The target was a conserved protein/domain typically associated with flavoprotein oxygenases (DIM6/NTAB family), from Pseudomonadota.

Target sequence: MIQQDFKQSMRFLAASVNIISTAHEGKKFAMTATSVTSLSMDPPSLLVCVNKNASIHDTLITDGQQFCVNLLSKGQEDIATTCSINEKEPERFQFDDWDTKDIPYLKSAQSNIFCKVIDHFEHATHTIFLGNVVKSTFKDQYNTLIYADGKYL

Starting minibinder: NDDEGKELDWENITPGQREGLNILKKSVSAAVAVKDFEERQKIAYKARDEIEALTGNATLKEYISMFVDPVDEGDEDDLMHFHMLLNV

The two are predicted to dock like this:
Amino acid sequence: MIQQDFKQSMRFLAASVNIISTAHEGKKFAMTATSVTSLSMDPPSLLVCVNKNASIHDTLITDGQQFCVNLLSKGQEDIATTCSINEKEPERFQFDDWDTKDIPYLKSAQSNIFCKVIDHFEHATHTIFLGNVVKSTFKDQYNTLIYADGKYL
Amino acid sequence: NDDEGKELDWENITPGQREGLNILKKSVSAAVAVKDFEERQKIAYKARDEIEALTGNATLKEYISMFVDPVDEGDEDDLMHFHMLLNV
């Protein structure tokens, strides 16, 4: 069946693990994402696919909302799992690695890519958000967390 | 088999089918959040029963089996993969 074949095909797609984080109206939000893709270098921009049911989703609908793409390092598996599970929403910001002075970001991440939302497009269960990059920081030594075959590599 | 000639008409999703898919997504997330095997089975079987009541066995059977089978088999990697595909 096409659904089972698609599920199996996607199990083989290795993906970088990201956490999308933002602050909106005095509240903090974070969500694990594997569907982050660079879009353009002129201007520097990316897209991210966000489940319509995720708590972060409606915060990103407003143009100009800022968010961070935290490209995770190996060793961040626990927060990646926590931010992927709806029922663990209250635990997401109980990790010491967060800096929450402004837009929340993870200090141990491989990269922190700060964006402003410029547009969005809905399809089925998800919304594609386009973001222009306003700041990008990174660690020099490659140590990125990868997910494939139902597990962190 | 009930699933051989029966596919969702994605252009004409009924309210019952949409609610059934929502129950599935929430229940898969709830199942990955717990560690106890029997608790996971209870979550999966409850979701199956609710979805079948809304949509009948054949309509979402493939989606239900993608949830129930890894739970019954104790295949945590496959369950987590399905969760990531549905909810992330």

Nothing here was measured at the bench: the structures and all effects on binding are a model's predictions.

Round 1 was M80->V, in the binder's fourth helix, where the methionine grazed the target's T81, S84, Y147 and G150. Following this mutation, predicted binding was reduced, and the starting design remained the reference. Valine reached only Y147 and G150, faintly. Binder K25 gained contact with target T125, but binder D77 left target G150 and binder N87 lost its backbone hydrogen bond to target N51. A short, beta-branched residue probably suited this helix less well than a long, flexible one.

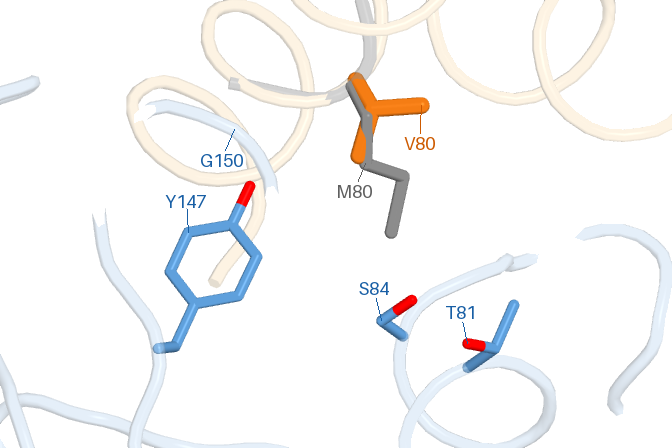
M80->V near target T81, S84, Y147 and G150, with the old side chain gray, the new one orange and the target's residues blue. In every panel, a dashed line is a polar contact in that particular model; the text goes by what most predictions agree on, which may be fewer bonds.

Round 2 combined D77->E/L86->F, both in helix 4. The aspartate lay against target G150, and the leucine made a backbone hydrogen bond to target N51. With these mutations, the binder likely ranked alongside the reference, and neither was kept. The longer E77 reached target K151 as well as G150, while F86 only brushed N51. A small gain may have offset a small loss.

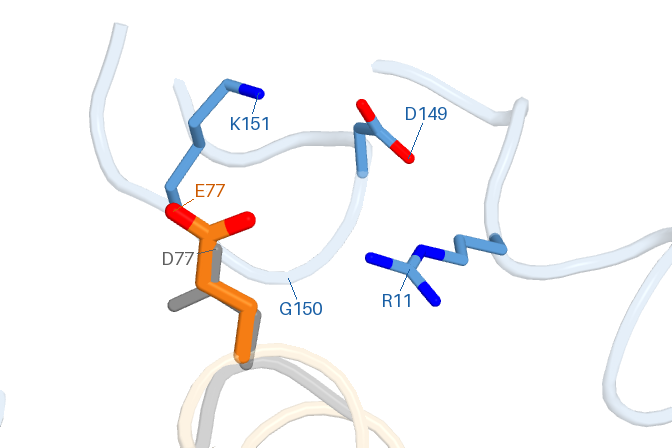
D77->E beside target R11, D149, G150 and K151.

Round 3 tried K25->Q in helix 1, where the lysine had only a glancing contact with target T125. This mutation tended to improve binding in the model, and the variant became the reference. Q25 formed a hydrogen bond to target N53, and binder A30 settled against target E87. A neutral amide can both donate and accept hydrogen bonds, which plausibly made it a better partner for an asparagine than lysine had been.

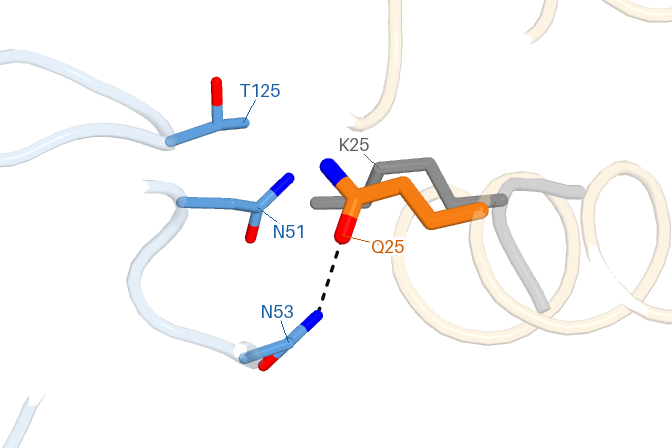
K25->Q with target N51, N53 and T125.

Round 4 introduced N1->I at the binder's N terminus, a loop residue with no lasting contact with the target. The binder was now predicted to bind much less readily, and the mutation was dropped. The model could no longer place it on the target with confidence. The contacts don't explain so large an effect.

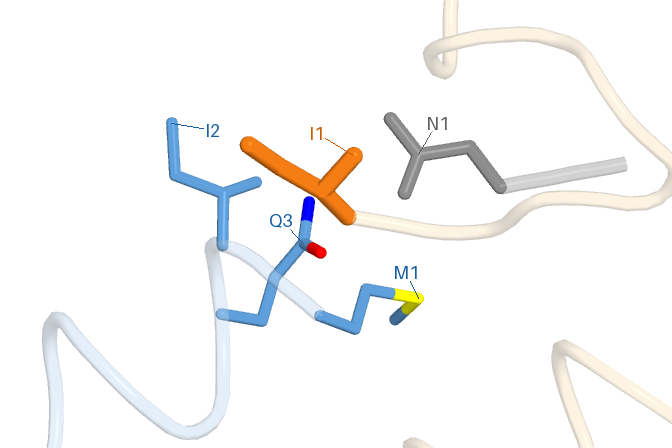
N1->I, overlaid on the earlier design's pose, with target M1, I2 and Q3.

Round 5 paired A30->L/M80->E. The alanine, in helix 1, touched target E87 and made a backbone hydrogen bond to it, while the methionine skimmed target S84, Y147 and G150. Following these mutations, modelled binding fell sharply, so the reference stood. No reliable binding arrangement emerged. A charge at 80 may have been costly beside the tyrosine ring, but the leucine could also have been responsible.

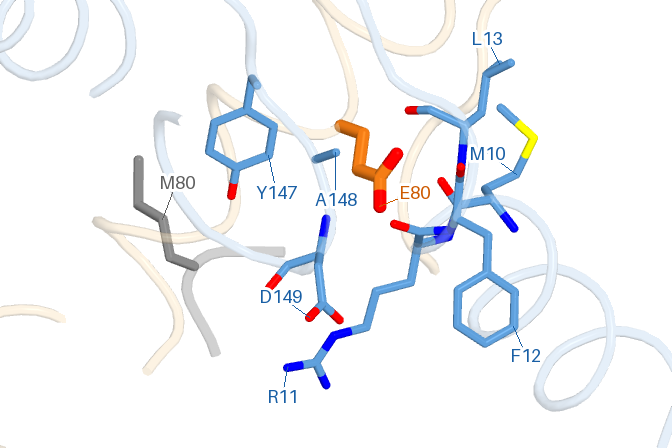
M80->E, superimposed on the earlier design's pose, with target M10, R11, F12, L13, Y147, A148 and D149.

Round 6 was D2->P/M84->F. The aspartate sat in the N-terminal loop, clear of the target, and the methionine in helix 4 rested against target Y147. With this pair, the binder likely ranked above the reference, and it took over that role. P2 also stayed clear, whereas F84 contacted target T34 in addition to Y147. Binder E62 lost a hydrogen bond to target Q4. An aromatic ring filling the space between threonine and tyrosine is an attractive explanation, though the proline's share was never separated out.

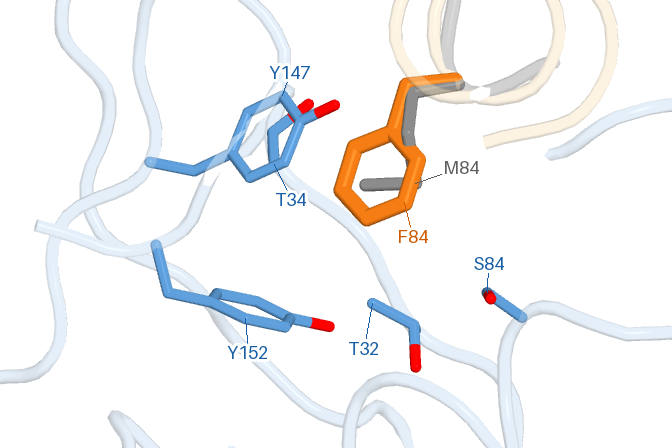
M84->F among target T32, T34, S84, Y147 and Y152.

Round 7 brought in N22->R/S29->N/H81->Y. In helix 1, N22 was hydrogen-bonded to target N53, and S29 lay against target N86 and bonded to its backbone. In helix 4, H81 nestled among target K7, M10 and R11, with hydrogen bonds to the backbone of K7 and R11. The combination tended to worsen predicted binding and was discarded.

R22 had no steady partner. N29 kept the serine's contacts with N86 and added target I85, and Y81 kept the backbone bonds but lost M10. Binder L85 also came away from target M10, and binder D77 from target G150, although binder N87 picked up a backbone bond to target N51. Losing the N53 bond or loosening the fit around M10 could each have outweighed the gains.

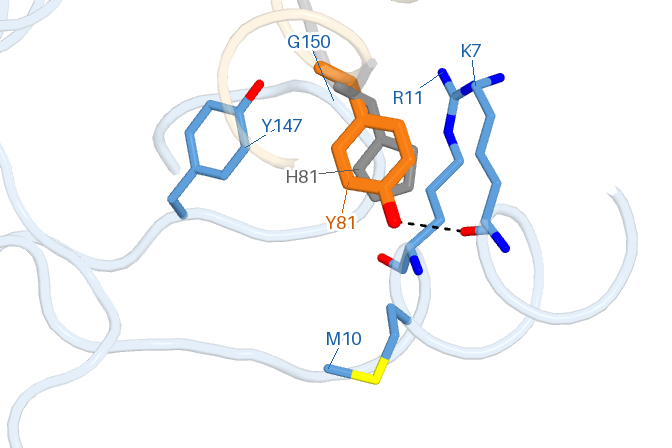
H81->Y with target K7, M10, R11, Y147 and G150.

Round 8 changed helix 1 with N22->D/K26->D/V28->L. N22 had its hydrogen bond to target N53, K26 just reached target N86, and V28 made no regular contact. The binder was now expected to bind more readily, and all three mutations went forward in the new reference.

D22 preserved the N53 bond, D26 grazed target N86 and E87, and L28 stayed off the interface. The backbone bond to target N51 passed from binder L86 to binder N87, and binder V88 left target S84. These small shifts don't clearly explain the gain. A carboxylate may have been a better hydrogen-bond acceptor at 22, and leucine favors helices more than valine does, but no mutation was tested alone.

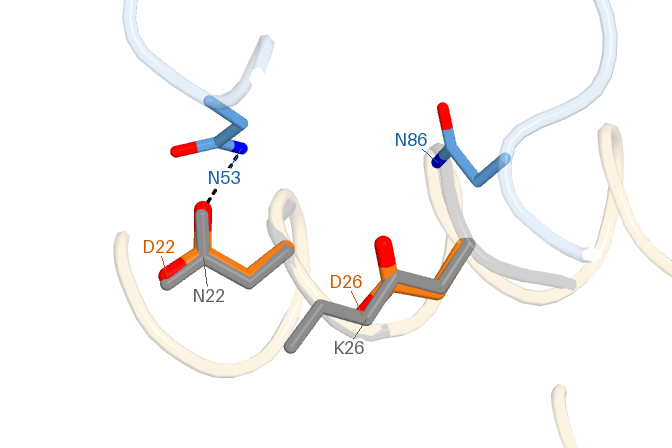
N22->D/K26->D with target N53 and N86.

Round 9 tested R18->Q/P70->A/L86->M. R18 in helix 1 and P70 in helix 3 had no steady contact with the target, and L86 lightly touched target N51 and H126. Following these mutations, computed binding was essentially unaltered, and the reference was retained. Q18 and A70 remained out of contact, and M86 behaved like the leucine. Binder M80 traded target Y147 for G150, binder N87 added a hydrogen bond to target N51, and binder H81 lost its bond to the backbone of target R11. These exchanges apparently evened out.

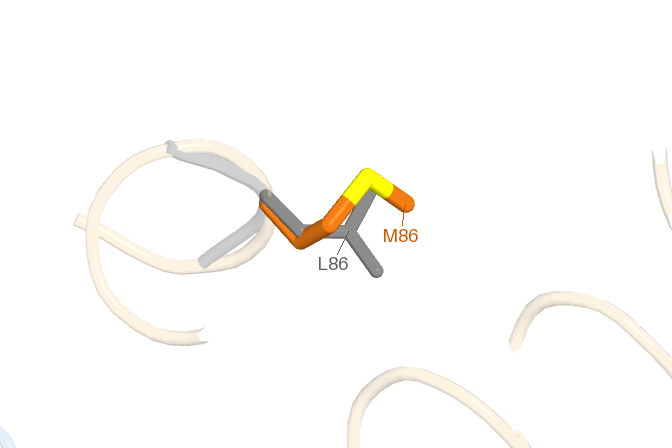
L86->M, with no target residue near enough to be drawn.

Round 10 was D22->K/L86->A, replacing the aspartate bonded to target N53 and the leucine at the edge of target N51 and H126. With these, the variant likely ranked far below the reference as a binder and was set aside. Its position on the target became uncertain. Lysine cannot accept a hydrogen bond as aspartate does, and arginine at 22 had also appeared in a losing variant. Alternatively, position 86 may have needed bulk, since phenylalanine and methionine had been tolerated there.

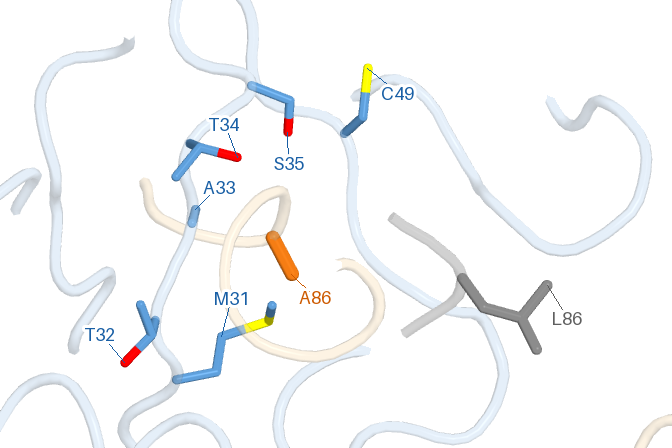
L86->A, placed on the earlier design's pose, with target M31, T32, A33, T34, S35 and C49.

Round 11 altered helix 4 with D77->N/D78->E/F84->V. D77 lay against target G150 and formed a salt bridge with K151, D78 had salt bridges to target K7 and R11, and F84 sat against target T34, S84 and Y147. This set tended to worsen modelled binding severely, and none of it was kept.

N77 lost hold of the target, E78 bridged only to K7, and V84 made just faint contact with T34 and Y147. The whole binder shifted, pulling its A33, T59 and E62 away from target I85, Q3 and M1, respectively. Weakening the charge pairing while shrinking a hydrophobic anchor probably left helix 4 poorly seated, though the blame can't be divided.

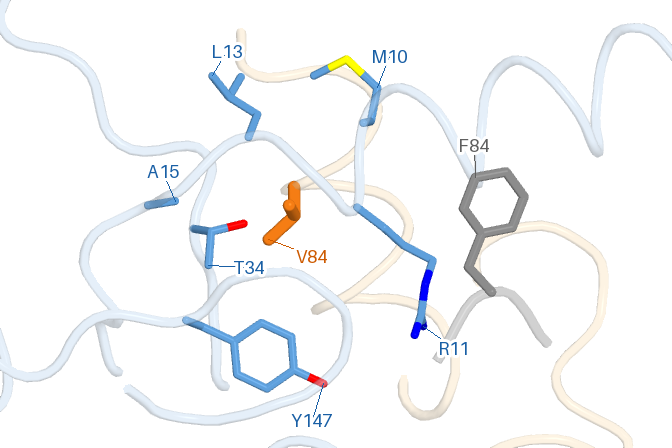
F84->V, with the old binder overlaid on the new pose, near target M10, R11, L13, A15, T34 and Y147.

Round 12 combined A30->R/N87->S. The binder's alanine and asparagine made backbone hydrogen bonds to target E87 and N51, respectively. The binder was predicted to bind about as before, so the reference did not change. Both bonds survived, as backbone bonds often do when side chains are swapped. R30 also leaned on target E87 and formed a salt bridge with it, binder Q25 bonded to target N51, and binder L85 reached target F6. The salt bridge may have been worth little if water competed for both charges.

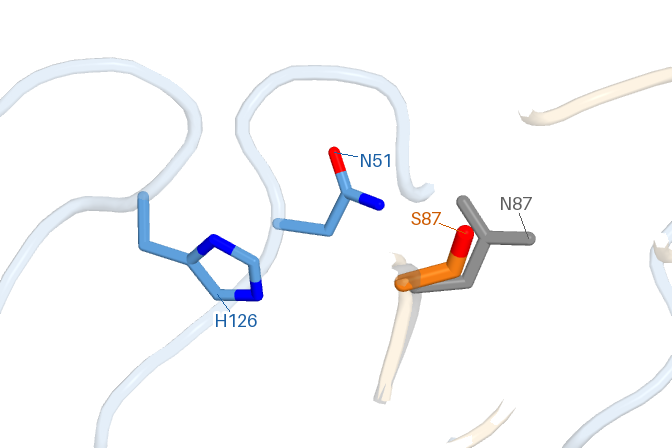
N87->S beside target N51 and H126.

Round 13 tried N87->D alone, at the helix 4 residue with the backbone hydrogen bond to target N51. Following this mutation, predicted binding was reduced, and the asparagine stayed. D87 still bonded to N51, but the backbone bond was gone, and binder F84 lost target S84 while gaining Y152. Binder Q25 gained a hydrogen bond to target N51, and binder H81 a backbone bond to target Y147, without rescuing the result. Since neutral serine had been tolerated, the charge may have disturbed the seating of the helix end.

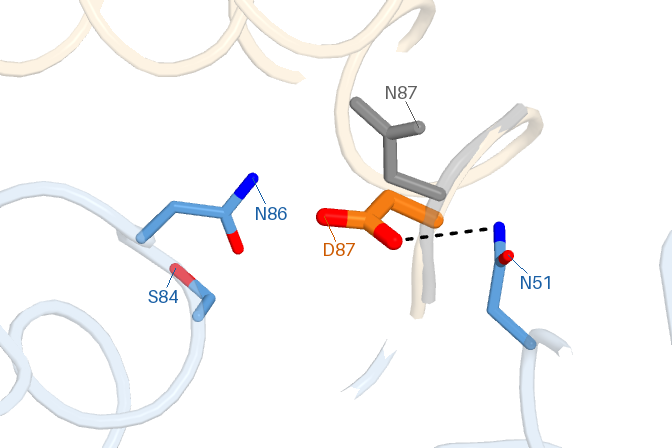
N87->D with target N51, S84 and N86.

Round 14 was M80->K, replacing the methionine that now rested on target Y147. With lysine there, the binder likely ranked far below the reference, and the mutation was rejected. K80 found no stable partner, and the losses spread: binder S29 lost a hydrogen bond to target E87, binder V32 left target I85, and binder T59 left target Q3. Taken with the valine and glutamate variants, this suggested that position 80 needed both length and a nonpolar tip.

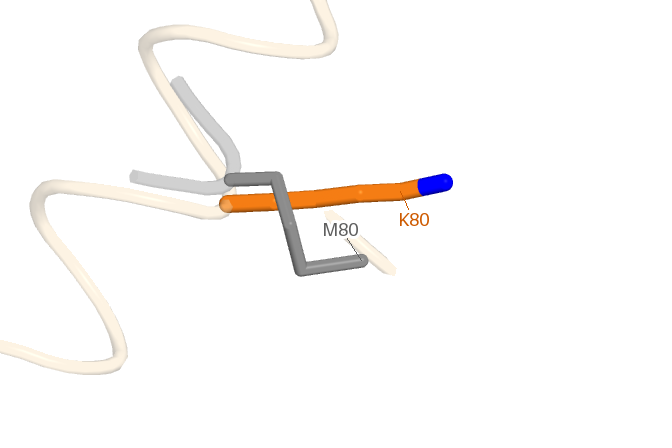
M80->K, with the old binder superimposed on the new pose and no target residue close enough to show.

Round 15 paired W10->Y/Q25->M. The tryptophan, in a binder loop, lay against target A124 and T125, and the glutamine was hydrogen-bonded to target N53. The pair tended to worsen computed binding greatly and was not carried forward. The model found no dependable way to dock the variant. Methionine could not have reproduced the amide's hydrogen bond, and tyrosine offered a smaller nonpolar face than tryptophan, so either might have contributed.

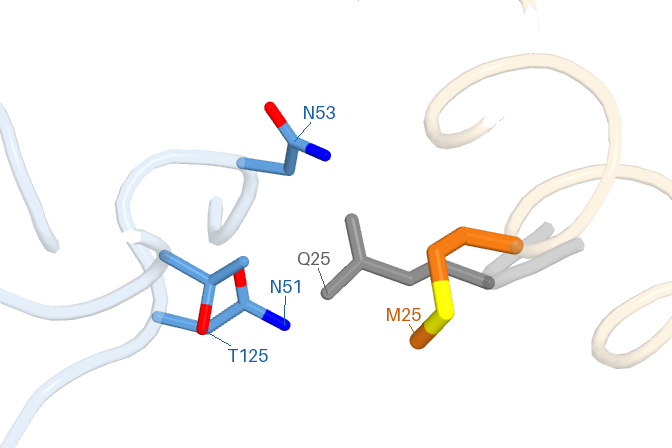
Q25->M, overlaid on the earlier design's pose, with target N51, N53 and T125.

Round 16 introduced A30->H/V32->F/D77->H. A30 had its backbone bond to target E87, V32 in helix 1 sat against target I85, and D77 touched target G150 and paired with K151. The binder was now expected to bind far less readily, leaving the reference in place. No trustworthy complex was obtained. Phenylalanine may have crowded I85, and histidine at 77 removed the charge that complemented K151. Size alone seemed a weaker explanation at 30, where arginine had fitted.

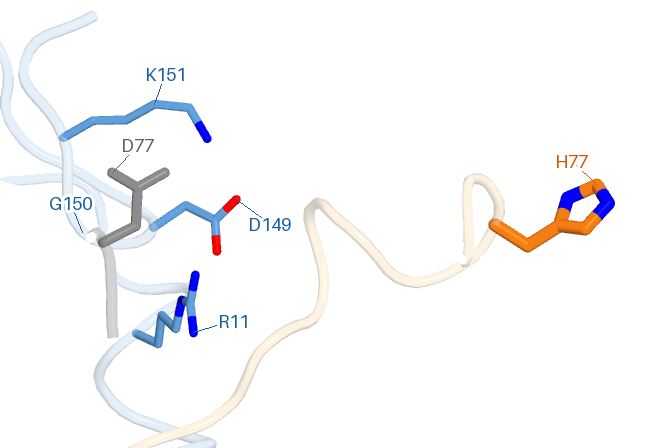
D77->H, placed on the earlier design's pose, with target R11, D149, G150 and K151.

Round 17 was D26->E in helix 1, where the aspartate skimmed target N86 and E87. Following this mutation, predicted binding was about the same, and the aspartate was kept. E26 only grazed E87, and binder A30 gained some contact with that same target residue. The exact length of the acid seemed to matter little at this peripheral position.

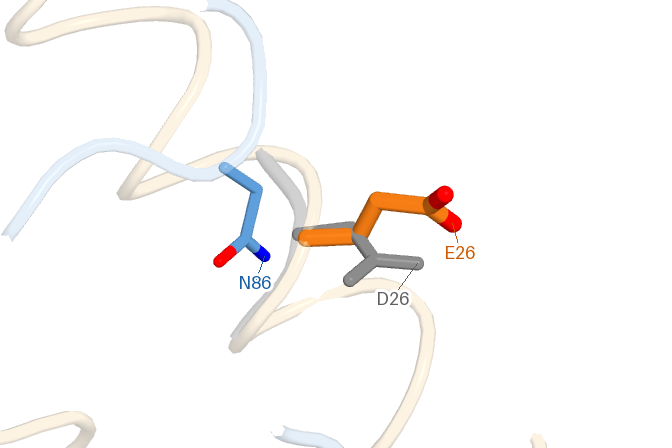
D26->E next to target N86.

The best design overall came from round 8 and carried D2->P/N22->D/K25->Q/K26->D/V28->L/M84->F. It was predicted to bind far better than the starting design, with a confidently modelled interface.

Final sequence: NPDEGKELDWENITPGQREGLDILQDSLSAAVAVKDFEERQKIAYKARDEIEALTGNATLKEYISMFVDPVDEGDEDDLMHFHFLLNV

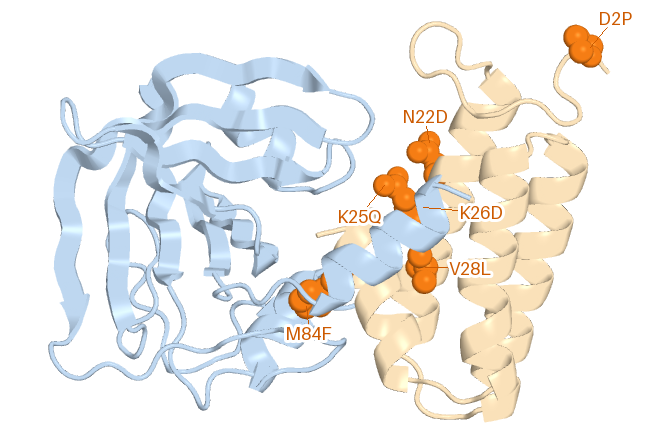
The whole final complex, with the target pale blue, the binder pale orange and the side chains that differ from the start as orange spheres.

For this target, the predictions favored a helix 4 that combined acids with well-fitted larger side chains. Binder D77 and D78 met the target's basic K151, K7 and R11. A long nonpolar residue at binder 80 and an aromatic at 84 covered target Y147, with F84 also reaching target T34 and S84. Binder H81 and L85 sat against target K7 and M10, and the histidine also bonded to the target's backbone. At the helix end, the predictions favored a bulky hydrophobe at 86 and a neutral polar residue at 87, with its backbone bond to target N51.

On helix 1, they favored hydrogen-bonding side chains facing target N53, namely D22 and Q25, along with S29 at target N86 and E87 and the compact V32 and A33 against target I85. Binder W10 lay on target A124 and T125, while the largely untested T59, E62, Y63 and M66 of helix 3 covered the target's N-terminal residues.

The clearest things to avoid, each modelled alone, were lysine or valine at binder 80, aspartate at 87 and, for unexplained reasons, isoleucine at 1. A positive charge at 22, loss of the acid at 77, and small residues at 84 or 86 also went with poorer predicted binding, but only in combination with other mutations, so those warnings are less certain.